Reshaping a minibinder for HypB

HypB is a bacterial maturation factor that helps deliver nickel to hydrogenases. The site addressed here combines its N-terminal strand and the following loop with a surface of short helices and loops from further along the chain.

The target sequence is: MHDIIINEKILSKNMEIAAENRERLKNKGIFTINLISSPGSGKTALVEKTVEALKDEIKVAVIEGDIQGDLDTQRLMKFGIPVRQINTGRSCHLDAHMIRHTLPGLFDQGEIDFLIIENVGNMVCPAEYDLGEDLKVSVMSVTEGDDKPLKYPAMFHASNYLLINKVDLHPYTNFDLERAKANALKMNPELKIFETSCTEGTGIEKWIDEMRGKLADKPKD

The starting binder, 86 residues long, is: MRRRMRVHYLGNVYDFEEVEESEVEDVLIAFGQSKDYELIYVHDDDEAIIYQIMFRDKDGELYLVVYVREASQYDDFEAFVFRRIR

Folding the sequences together gives this model.
């Protein structure tokens, strides 16, 4: 029998800082989403498509929470938007302190209406840490198992949206799309699910329109 | 045969026993539907990452979910599920 001794709640400090972040972002009129996914889900391509579609109509900014070299950050910076990269080191997730530390440098780059936080590619750790965002967005691909919602329920429970990406590859997989949706809805009946392909553009405009709707509904002051 | 774990959390002691394989899916569904769960433990070193989550299902039954992954790999976490016995 293994004994584990835990004398304090491990997320208490993060929750306090997330509340500070949330207030700061709200006071600046910034709508914020937190994208979480497995590695290789196509999350970065979705961020780029979202920025490309919205950058000429709203002030978009991105925080990237992983090291894949500077190439992803440099591509986003070429859109002329504020971008900051957080090196998480060995950490499998972002936390609220990292966000708090990053926000001033991001604000110095320009005004922001919409902040996209691209979290570390992990299906467990990022679901547990509030960053101060308004919404969580989960991304998975048809190249993964359609039973992932049953194995990692917290990710889907915590999310407002699920993007099932790379649907152009669906005919080459044994992925059961309807089963994946049913499993995800068992975890969160209010989950809104989009089917997307960055390569073929499937579902991207519907996703962008959903974000436009959220941005139009955000309270000002 | 089934693995057991003792968890001391905030001054309380919980004894857990691993559920039968046939129960794992139903317990994870209950976890996803739970409004009463908490990340209670993180282990993160150069060999392994371990997350432990305590949750109560809709009937008040207490469970522990243990996610384990090798630190050097971006593989999926494996999940091990335990039910409180004491």
């Amino acid at each position: 029998m293994h004994d584990i001794i835990i004398n304090e709640k491990i997320l208490s400090k993060n929750m306090e800082i997330a509340a500070e972040n949330r207030e700061r972002l709200k006071n600046k009129g910034i709508f914020t989403i937190n994208l979480i996914s497995s590695p290789g889900s196509g999350k970065t391509a979705l961020v780029e498509k979202t920025v490309e579609a919205l950058k000429d109509e709203i002030k978009v900014a991105v925080i990237e929470g992983d090291i894949q070299g500077d190439l992803d950050t440099q591509r986003l910076m070429k859109f002329g938007i504020p971008v900051r990269q957080i090196n998480t080191g060995r950490s499998c997730h972002l936390d609220a302190h990292m966000i708090r530390h990053t926000l001033p440098g991001l604000f110095d780059q320009g005004e922001i209406d919409f902040l996209i936080i691209e979290n570390v590619g992990n299906m467990v750790c990022p679901a547990e840490y509030d960053l101060g965002e308004d919404l969580k967005v989960s991304v998975m691909s048809v190249t993964e198992g359609d039973d992932k919602p049953l194995k990692y329920p917290a990710m889907f429970h915590a999310s407002n949206y699920l993007l099932i990406n790379k649907v152009d590859l669906h005919p080459y997989t044994n992925f059961d799309l309807e089963r994946a949706k049913a499993n995800a809805l068992k975890m969160n009946p209010e989950l809104k699910i989009f089917e997307t392909s960055c390569t073929e553009g499937t579902g991207i405009e519907k996703w962008i329109d959903e974000m436009r709707g959220k941005l139009a509904d955000k309270p000002k002051d | 045969m089934r693995r057991r774990m003792r968890v001391h959390y905030l001054g309380n002691v919980y004894d857990f026993e691993e559920v039968e394989e046939s129960e794992v899916e139903d317990v994870l569904i209950a976890f996803g539907q739970s409004k009463d769960y908490e990340l209670i433990y993180v282990h993160d070193d150069d060999e392994a990452i371990i997350y432990q989550i305590m949750f109560r299902d809709k009937d008040g039954e207490l469970y522990l979910v243990v996610y384990v992954r090798e630190a050097s790999q971006y593989d999926d976490f494996e999940a091990f599920v335990f039910r409180r016995i004491r």

The binder lays its first strand alongside target H2 to I6, while its helix and other strands face the region around target V124, E128 and Y152. All structures are predicted, and every effect on binding is a computational judgment of the modelled interface, never a measurement. Each variant is built on the incumbent, the best design so far, and compared with it. Replacements are always in the binder and carry forward only when a variant becomes the incumbent.

What does L10->K do to a loop leucine that packs against target N7, E8 and K9 and shares a backbone hydrogen bond with I6? The variant is predicted to bind far more weakly, and no reliable arrangement of the complex emerges. The nonpolar side chain probably secures the end of the strand pairing, and a positive charge may sit poorly beside target K9.

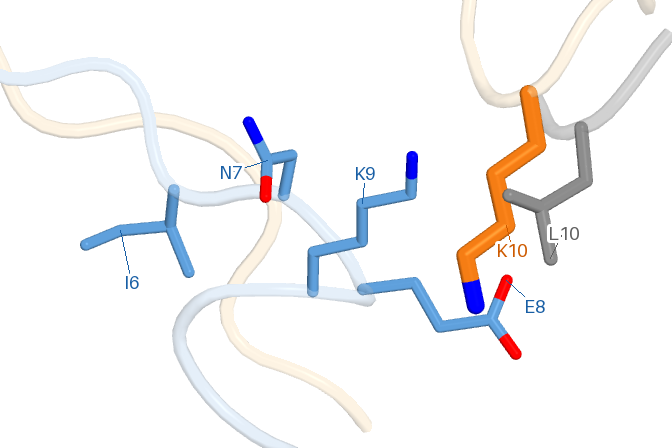
L10->K beside target I6, N7, E8 and K9, with the old side chain gray, the new one orange and target residues blue. In every panel, a dashed line is a polar contact in that particular model; a bond that most other predictions lack is treated as absent in the text.

How does Y67->L fare, where the tyrosine in strand 5 rests on target V124 and Y152 and hydrogen-bonds to the backbone of K151? Computed binding goes down sharply, and the binder's placement becomes uncertain. Leucine is hydrophobic but lacks both the broad ring and the hydroxyl, either of which may be needed here.

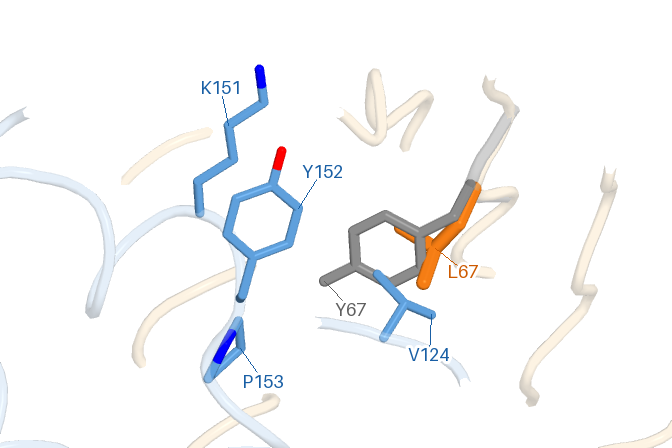
L67 from Y67->L, laid onto the earlier design's pose, with target V124, K151, Y152 and P153.

What follows from H8->R, at a histidine that pairs its backbone with target I4 and I6 and packs on I4 and I5? Predicted affinity is essentially unchanged. Arginine keeps the pairing and forms a salt bridge with target D3, but stops packing on I4. Backbone hydrogen bonds are available to either residue, which may explain the tolerance.

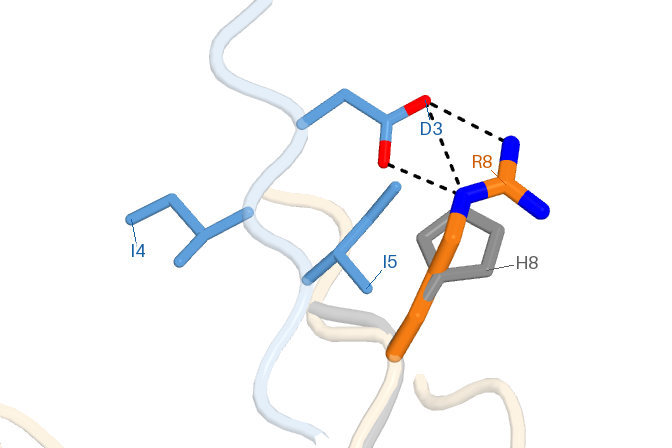
H8->R with target D3, I4 and I5.

What about L10->N + V42->E, changing the loop leucine on target N7 to K9 and a strand 3 valine that packs on target I10? The variant scores below the incumbent. N10 only grazes target E8, while E42 hydrogen-bonds to target H93 and Y129 and leaves I10. The new polar contacts apparently fail to repay the lost packing, though the cost cannot be divided between the replacements.

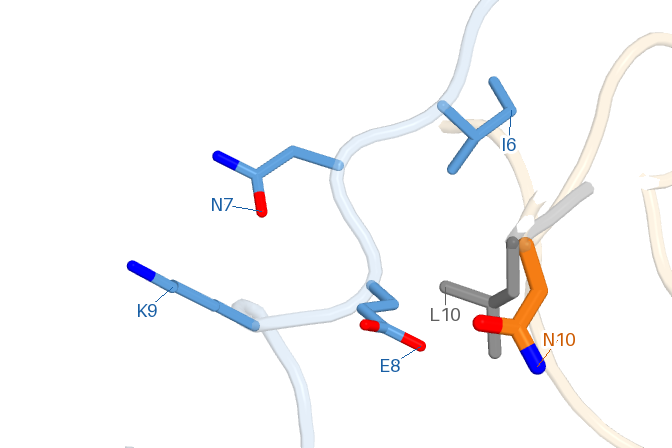
L10->N with target I6, N7, E8 and K9.

How does the complex respond to Y9->W + D44->Q, where Y9 packs on target I6 and D44 brushes target R90 and S91? Computed binding holds about level. Tryptophan keeps I6 and reaches target K9, and glutamine hydrogen-bonds to the backbone of R90. Added contacts need not bring a predicted gain.

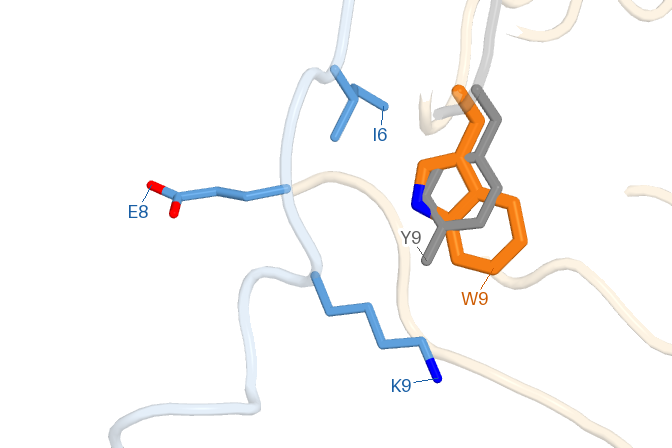
Y9->W with target I6, E8 and K9.

What happens with S34->F, at a loop serine in marginal contact with target H157? It is predicted to destabilize the complex. The phenylalanine finds no lasting partner. Binder K35 now packs on H157, but binder Y51 loses target E128 and binder F77 loses target C125, suggesting that the bulky ring shifts the fit elsewhere.

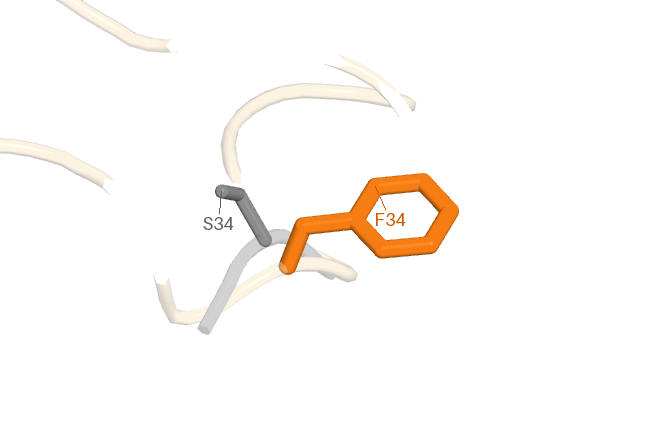
S34->F, with no target residue close enough to be drawn.

Where does M5->I + E78->D lead, given that M5 skims target M1, H2 and I4 and E78 has no persistent target contact? The variant scores about level with the incumbent. Binder I5 packs on target I4, and D78 just reaches target K151. Both replacements are conservative and probably too peripheral to matter much.

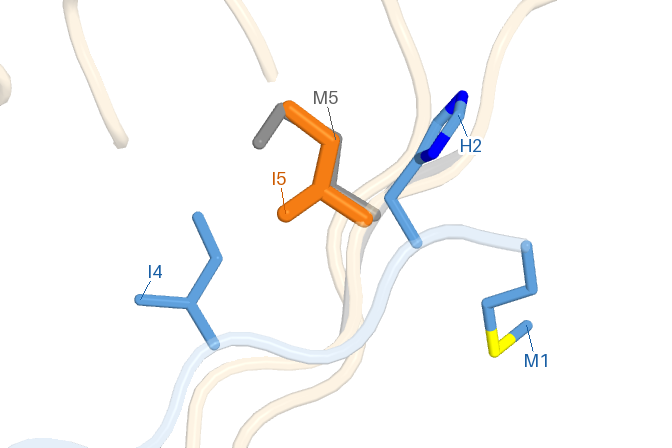
M5->I with target M1, H2 and I4.

What comes of D44->E + Y74->N, altering the aspartate at the edge of target R90 and S91 and a loop tyrosine that packs on target P39? This variant is predicted to bind more tightly and becomes the incumbent. E44 hydrogen-bonds to target S91 and H93. N74 has no stable contact, but neighboring D75 takes up P39. Glutamate's extra reach is a plausible contributor, although neither replacement is tested alone.

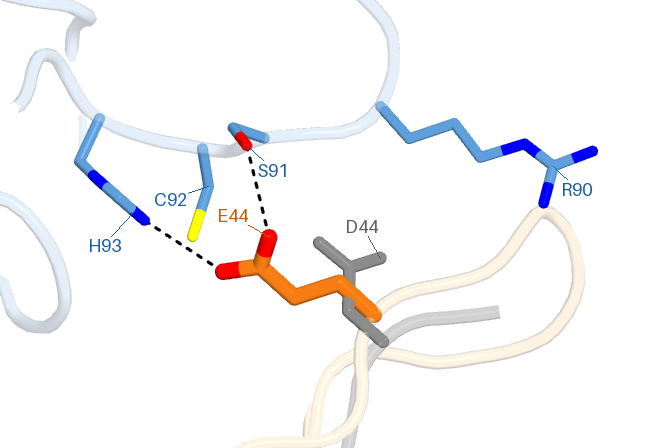
D44->E with target R90, S91, C92 and H93.

What is the effect of F31->L + I53->F, where F31 in the helix packs on target P153 and A154 and I53 in strand 4 hardly reaches target E128? Predicted affinity increases, and this becomes the incumbent. L31 keeps P153, while F53 spreads over target V124, E128 and A154. Binder Y37 gains a hydrogen bond to E128, though E44 loses its bonds to S91 and H93. The replacements may cooperate, the smaller leucine leaving room for a ring that covers more of the target.

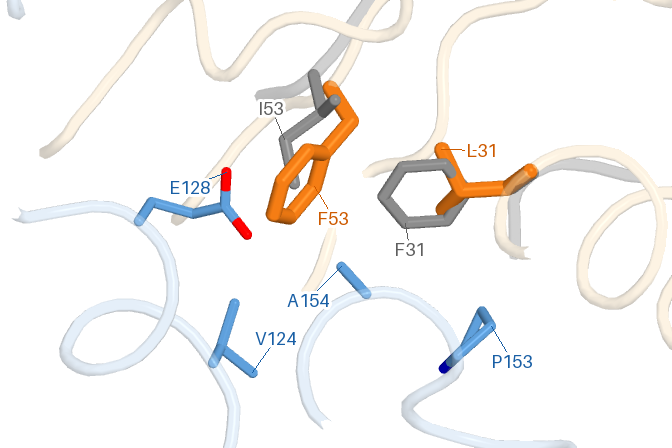
I53->F and F31->L with target V124, E128, P153 and A154.

What does V7->I change, at a strand 1 valine lightly touching target I4 and I6? Computed binding stays much the same. The extra carbon packs on I4, apparently too small an addition to register.

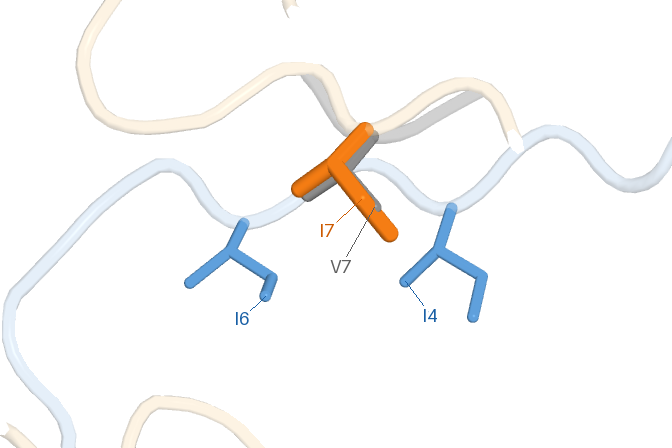
V7->I with target I4 and I6.

How does D15->V + R69->L perform, when D15 only brushes target M1 and R69 only brushes target C92? The variant scores far below the incumbent. V15 still grazes M1 and L69 has no steady partner. Elsewhere, binder Y51 loses a hydrogen bond to target N122, and binder F53 loses target A154. The replaced residues' contacts do not explain so large a drop; the charges may support the binder's own fold.

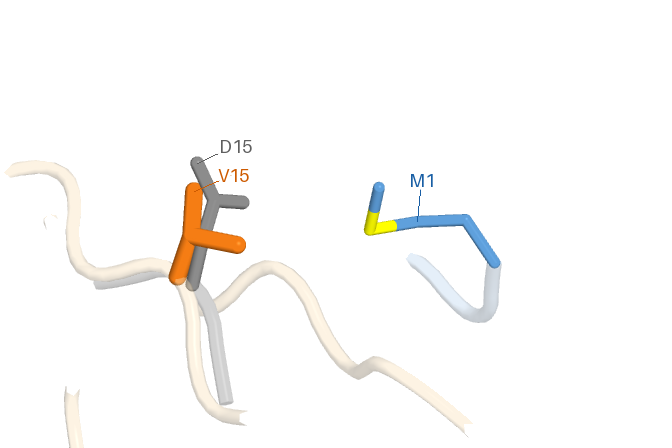
D15->V with target M1.

What does V42->E do alone, now that the valine packs on target I10 and C125? Predicted affinity decreases. Glutamate again hydrogen-bonds to target H93 and Y129 while giving up the valine's packing. This isolates a cost at position 42, probably because the new bonds cannot offset placing a charge among nonpolar neighbors.

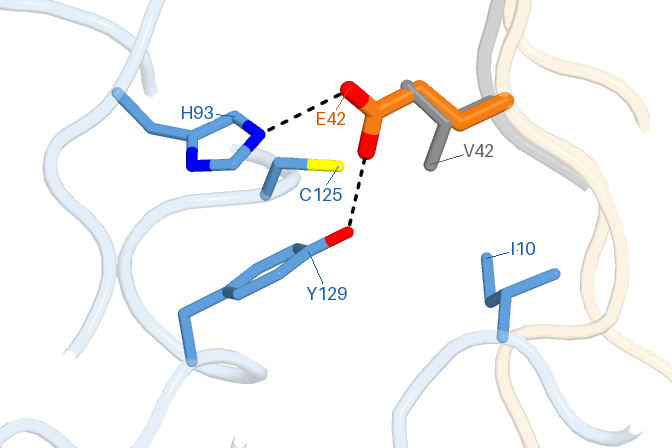
V42->E with target I10, H93, C125 and Y129.

What results from Y37->K + E44->A? Y37 hydrogen-bonds to target E128 and packs on it, A154 and H157, while E44 packs on target S91 and C92 and bonds to the C92 backbone. The pair is predicted to destabilize the complex severely. K37 only skims E128 and A154, forming no salt bridge, and A44 merely grazes target R90. Losing both footholds at once is the likely cause, with their shares unknown.

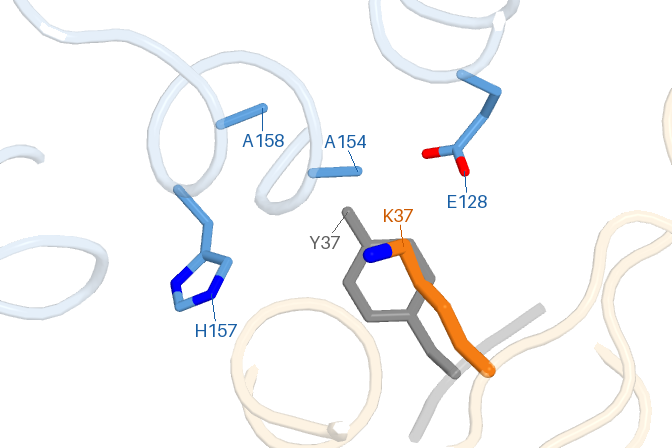
Y37->K with target E128, A154, H157 and A158.

And E44->D + F77->L, shortening the glutamate on target S91 and C92 and replacing a loop phenylalanine that lies on target N122, V124 and Y152? The variant is predicted to bind more weakly. D44 still bonds to the C92 backbone and L77 keeps a backbone hydrogen bond to Y152, but both lose their packing. Hydrogen bonds alone seem not to make up for the smaller side chains.

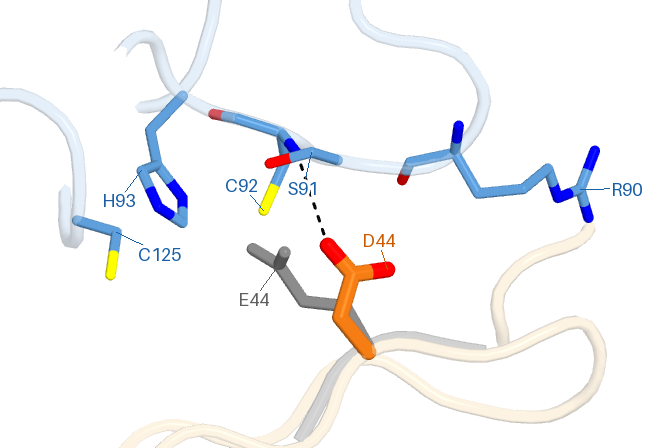
E44->D with target R90, S91, C92, H93 and C125.

How does R4->Q + L39->R turn out, with R4 resting on target M1 and L39 in strand 3 packed against target I10, L11 and E128? Computed binding goes down steeply, leaving no dependable model of the complex. Arginine could in principle pair with E128, but it probably suits I10 and L11 badly. The change at position 4 may also contribute.

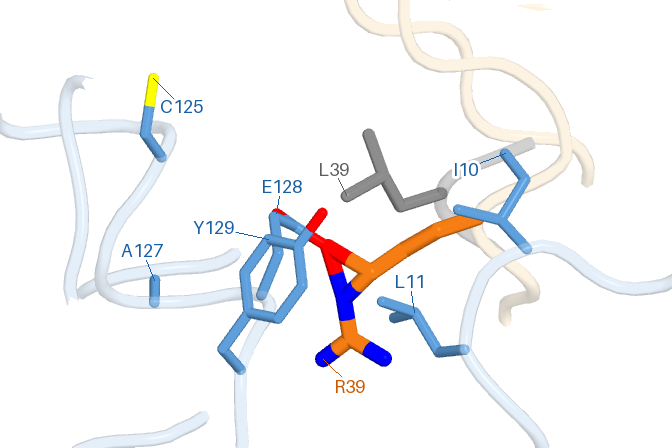
L39->R with target I10, L11, C125, A127, E128 and Y129.

What about Q52->I, at a strand 4 glutamine in slight contact with target I4? It is predicted to stabilize the complex and becomes the incumbent. Isoleucine itself still only grazes I4, but binder R4 gains a backbone hydrogen bond with target H2, and binder H8 a hydrogen bond to target D3. The benefit looks indirect: isoleucine favors strands and may steady the sheet that pairs with the target.

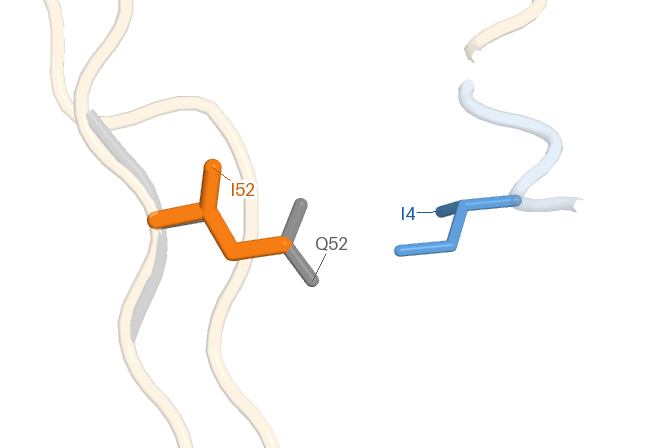
Q52->I with target I4.

What happens with L39->F + V68->E, where L39 lies on target I10, L11 and E128 and V68 has no regular target contact? Predicted affinity barely moves. F39 keeps the leucine's partners and adds target C125, which binder V42 loses, while E68 remains out of contact. Position 39 seems to accept a larger side chain that stays hydrophobic.

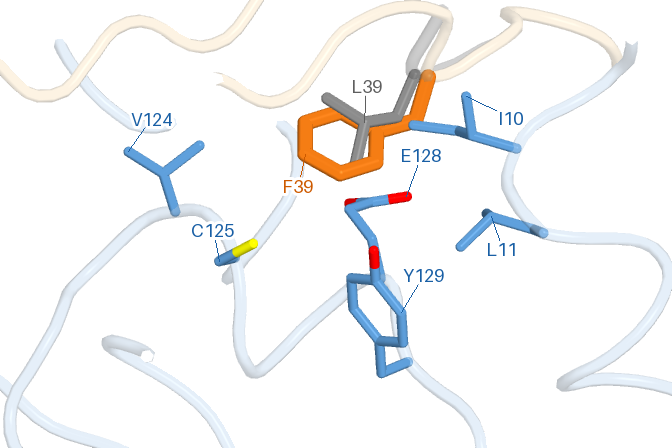
L39->F with target I10, L11, V124, C125, E128 and Y129.

What does V7->I do with I52 in place, the valine still just touching target I4 and I6? The variant scores on a par with the incumbent. Binder I7 packs on target I4, but binder M5 stops doing so, which suggests an even trade.

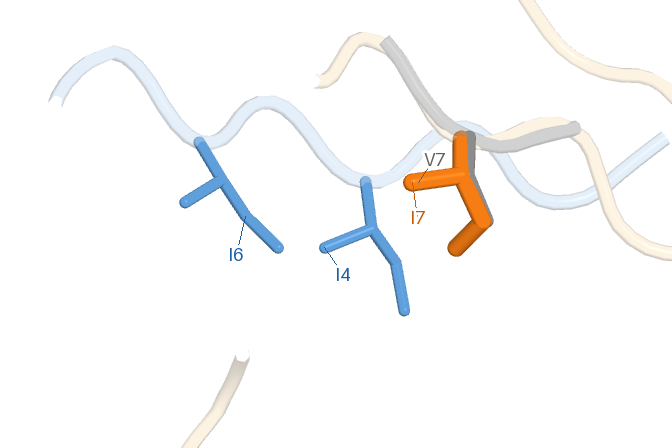
V7->I with target I4 and I6.

The best design overall carries F31->L + D44->E + Q52->I + I53->F + Y74->N. It is predicted to bind far more tightly than the starting binder, with a confidently modelled interface.

Its sequence is: MRRRMRVHYLGNVYDFEEVEESEVEDVLIALGQSKDYELIYVHEDDEAIIYIFMFRDKDGELYLVVYVREASQNDDFEAFVFRRIR

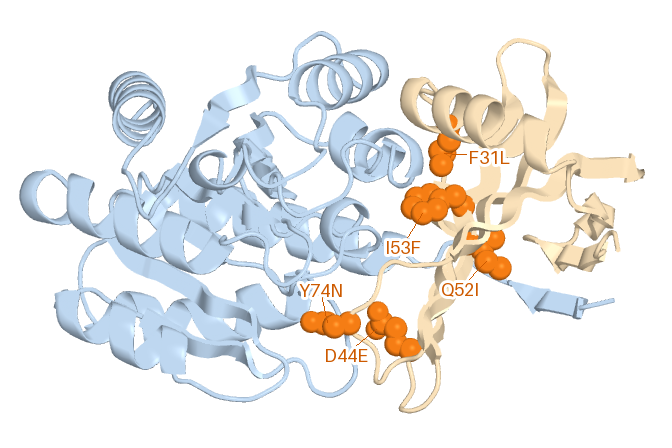
The whole final complex, with the target pale blue, the binder pale orange and the side chains that differ from the start as orange spheres.

Against HypB, the predictions favor a binder strand paired with target H2 to I6 and capped by leucine at binder position 10. They favor hydrophobic side chains near target I10, L11 and C125: leucine or phenylalanine at binder position 39, and valine at 42. Around target V124, E128, Y152 and A154, they favor aromatic rings, most clearly binder Y67 and, on evidence from paired replacements, Y37, F53 and F77. Paired replacements also point to leucine at binder position 31 and glutamate at 44, reaching target S91 and C92, while isoleucine at 52 appears to help by supporting the sheet.

The predictions argue against polar or charged residues at binder positions 10 and 42, and probably 39, against giving up the aromatic rings, and against phenylalanine at 34. Making binder D15 and R69 hydrophobic together is also disfavored, despite their slight contact with the target. Binder positions 5, 7, 8 and 9 tolerate the replacements tried, but offer no computed gain.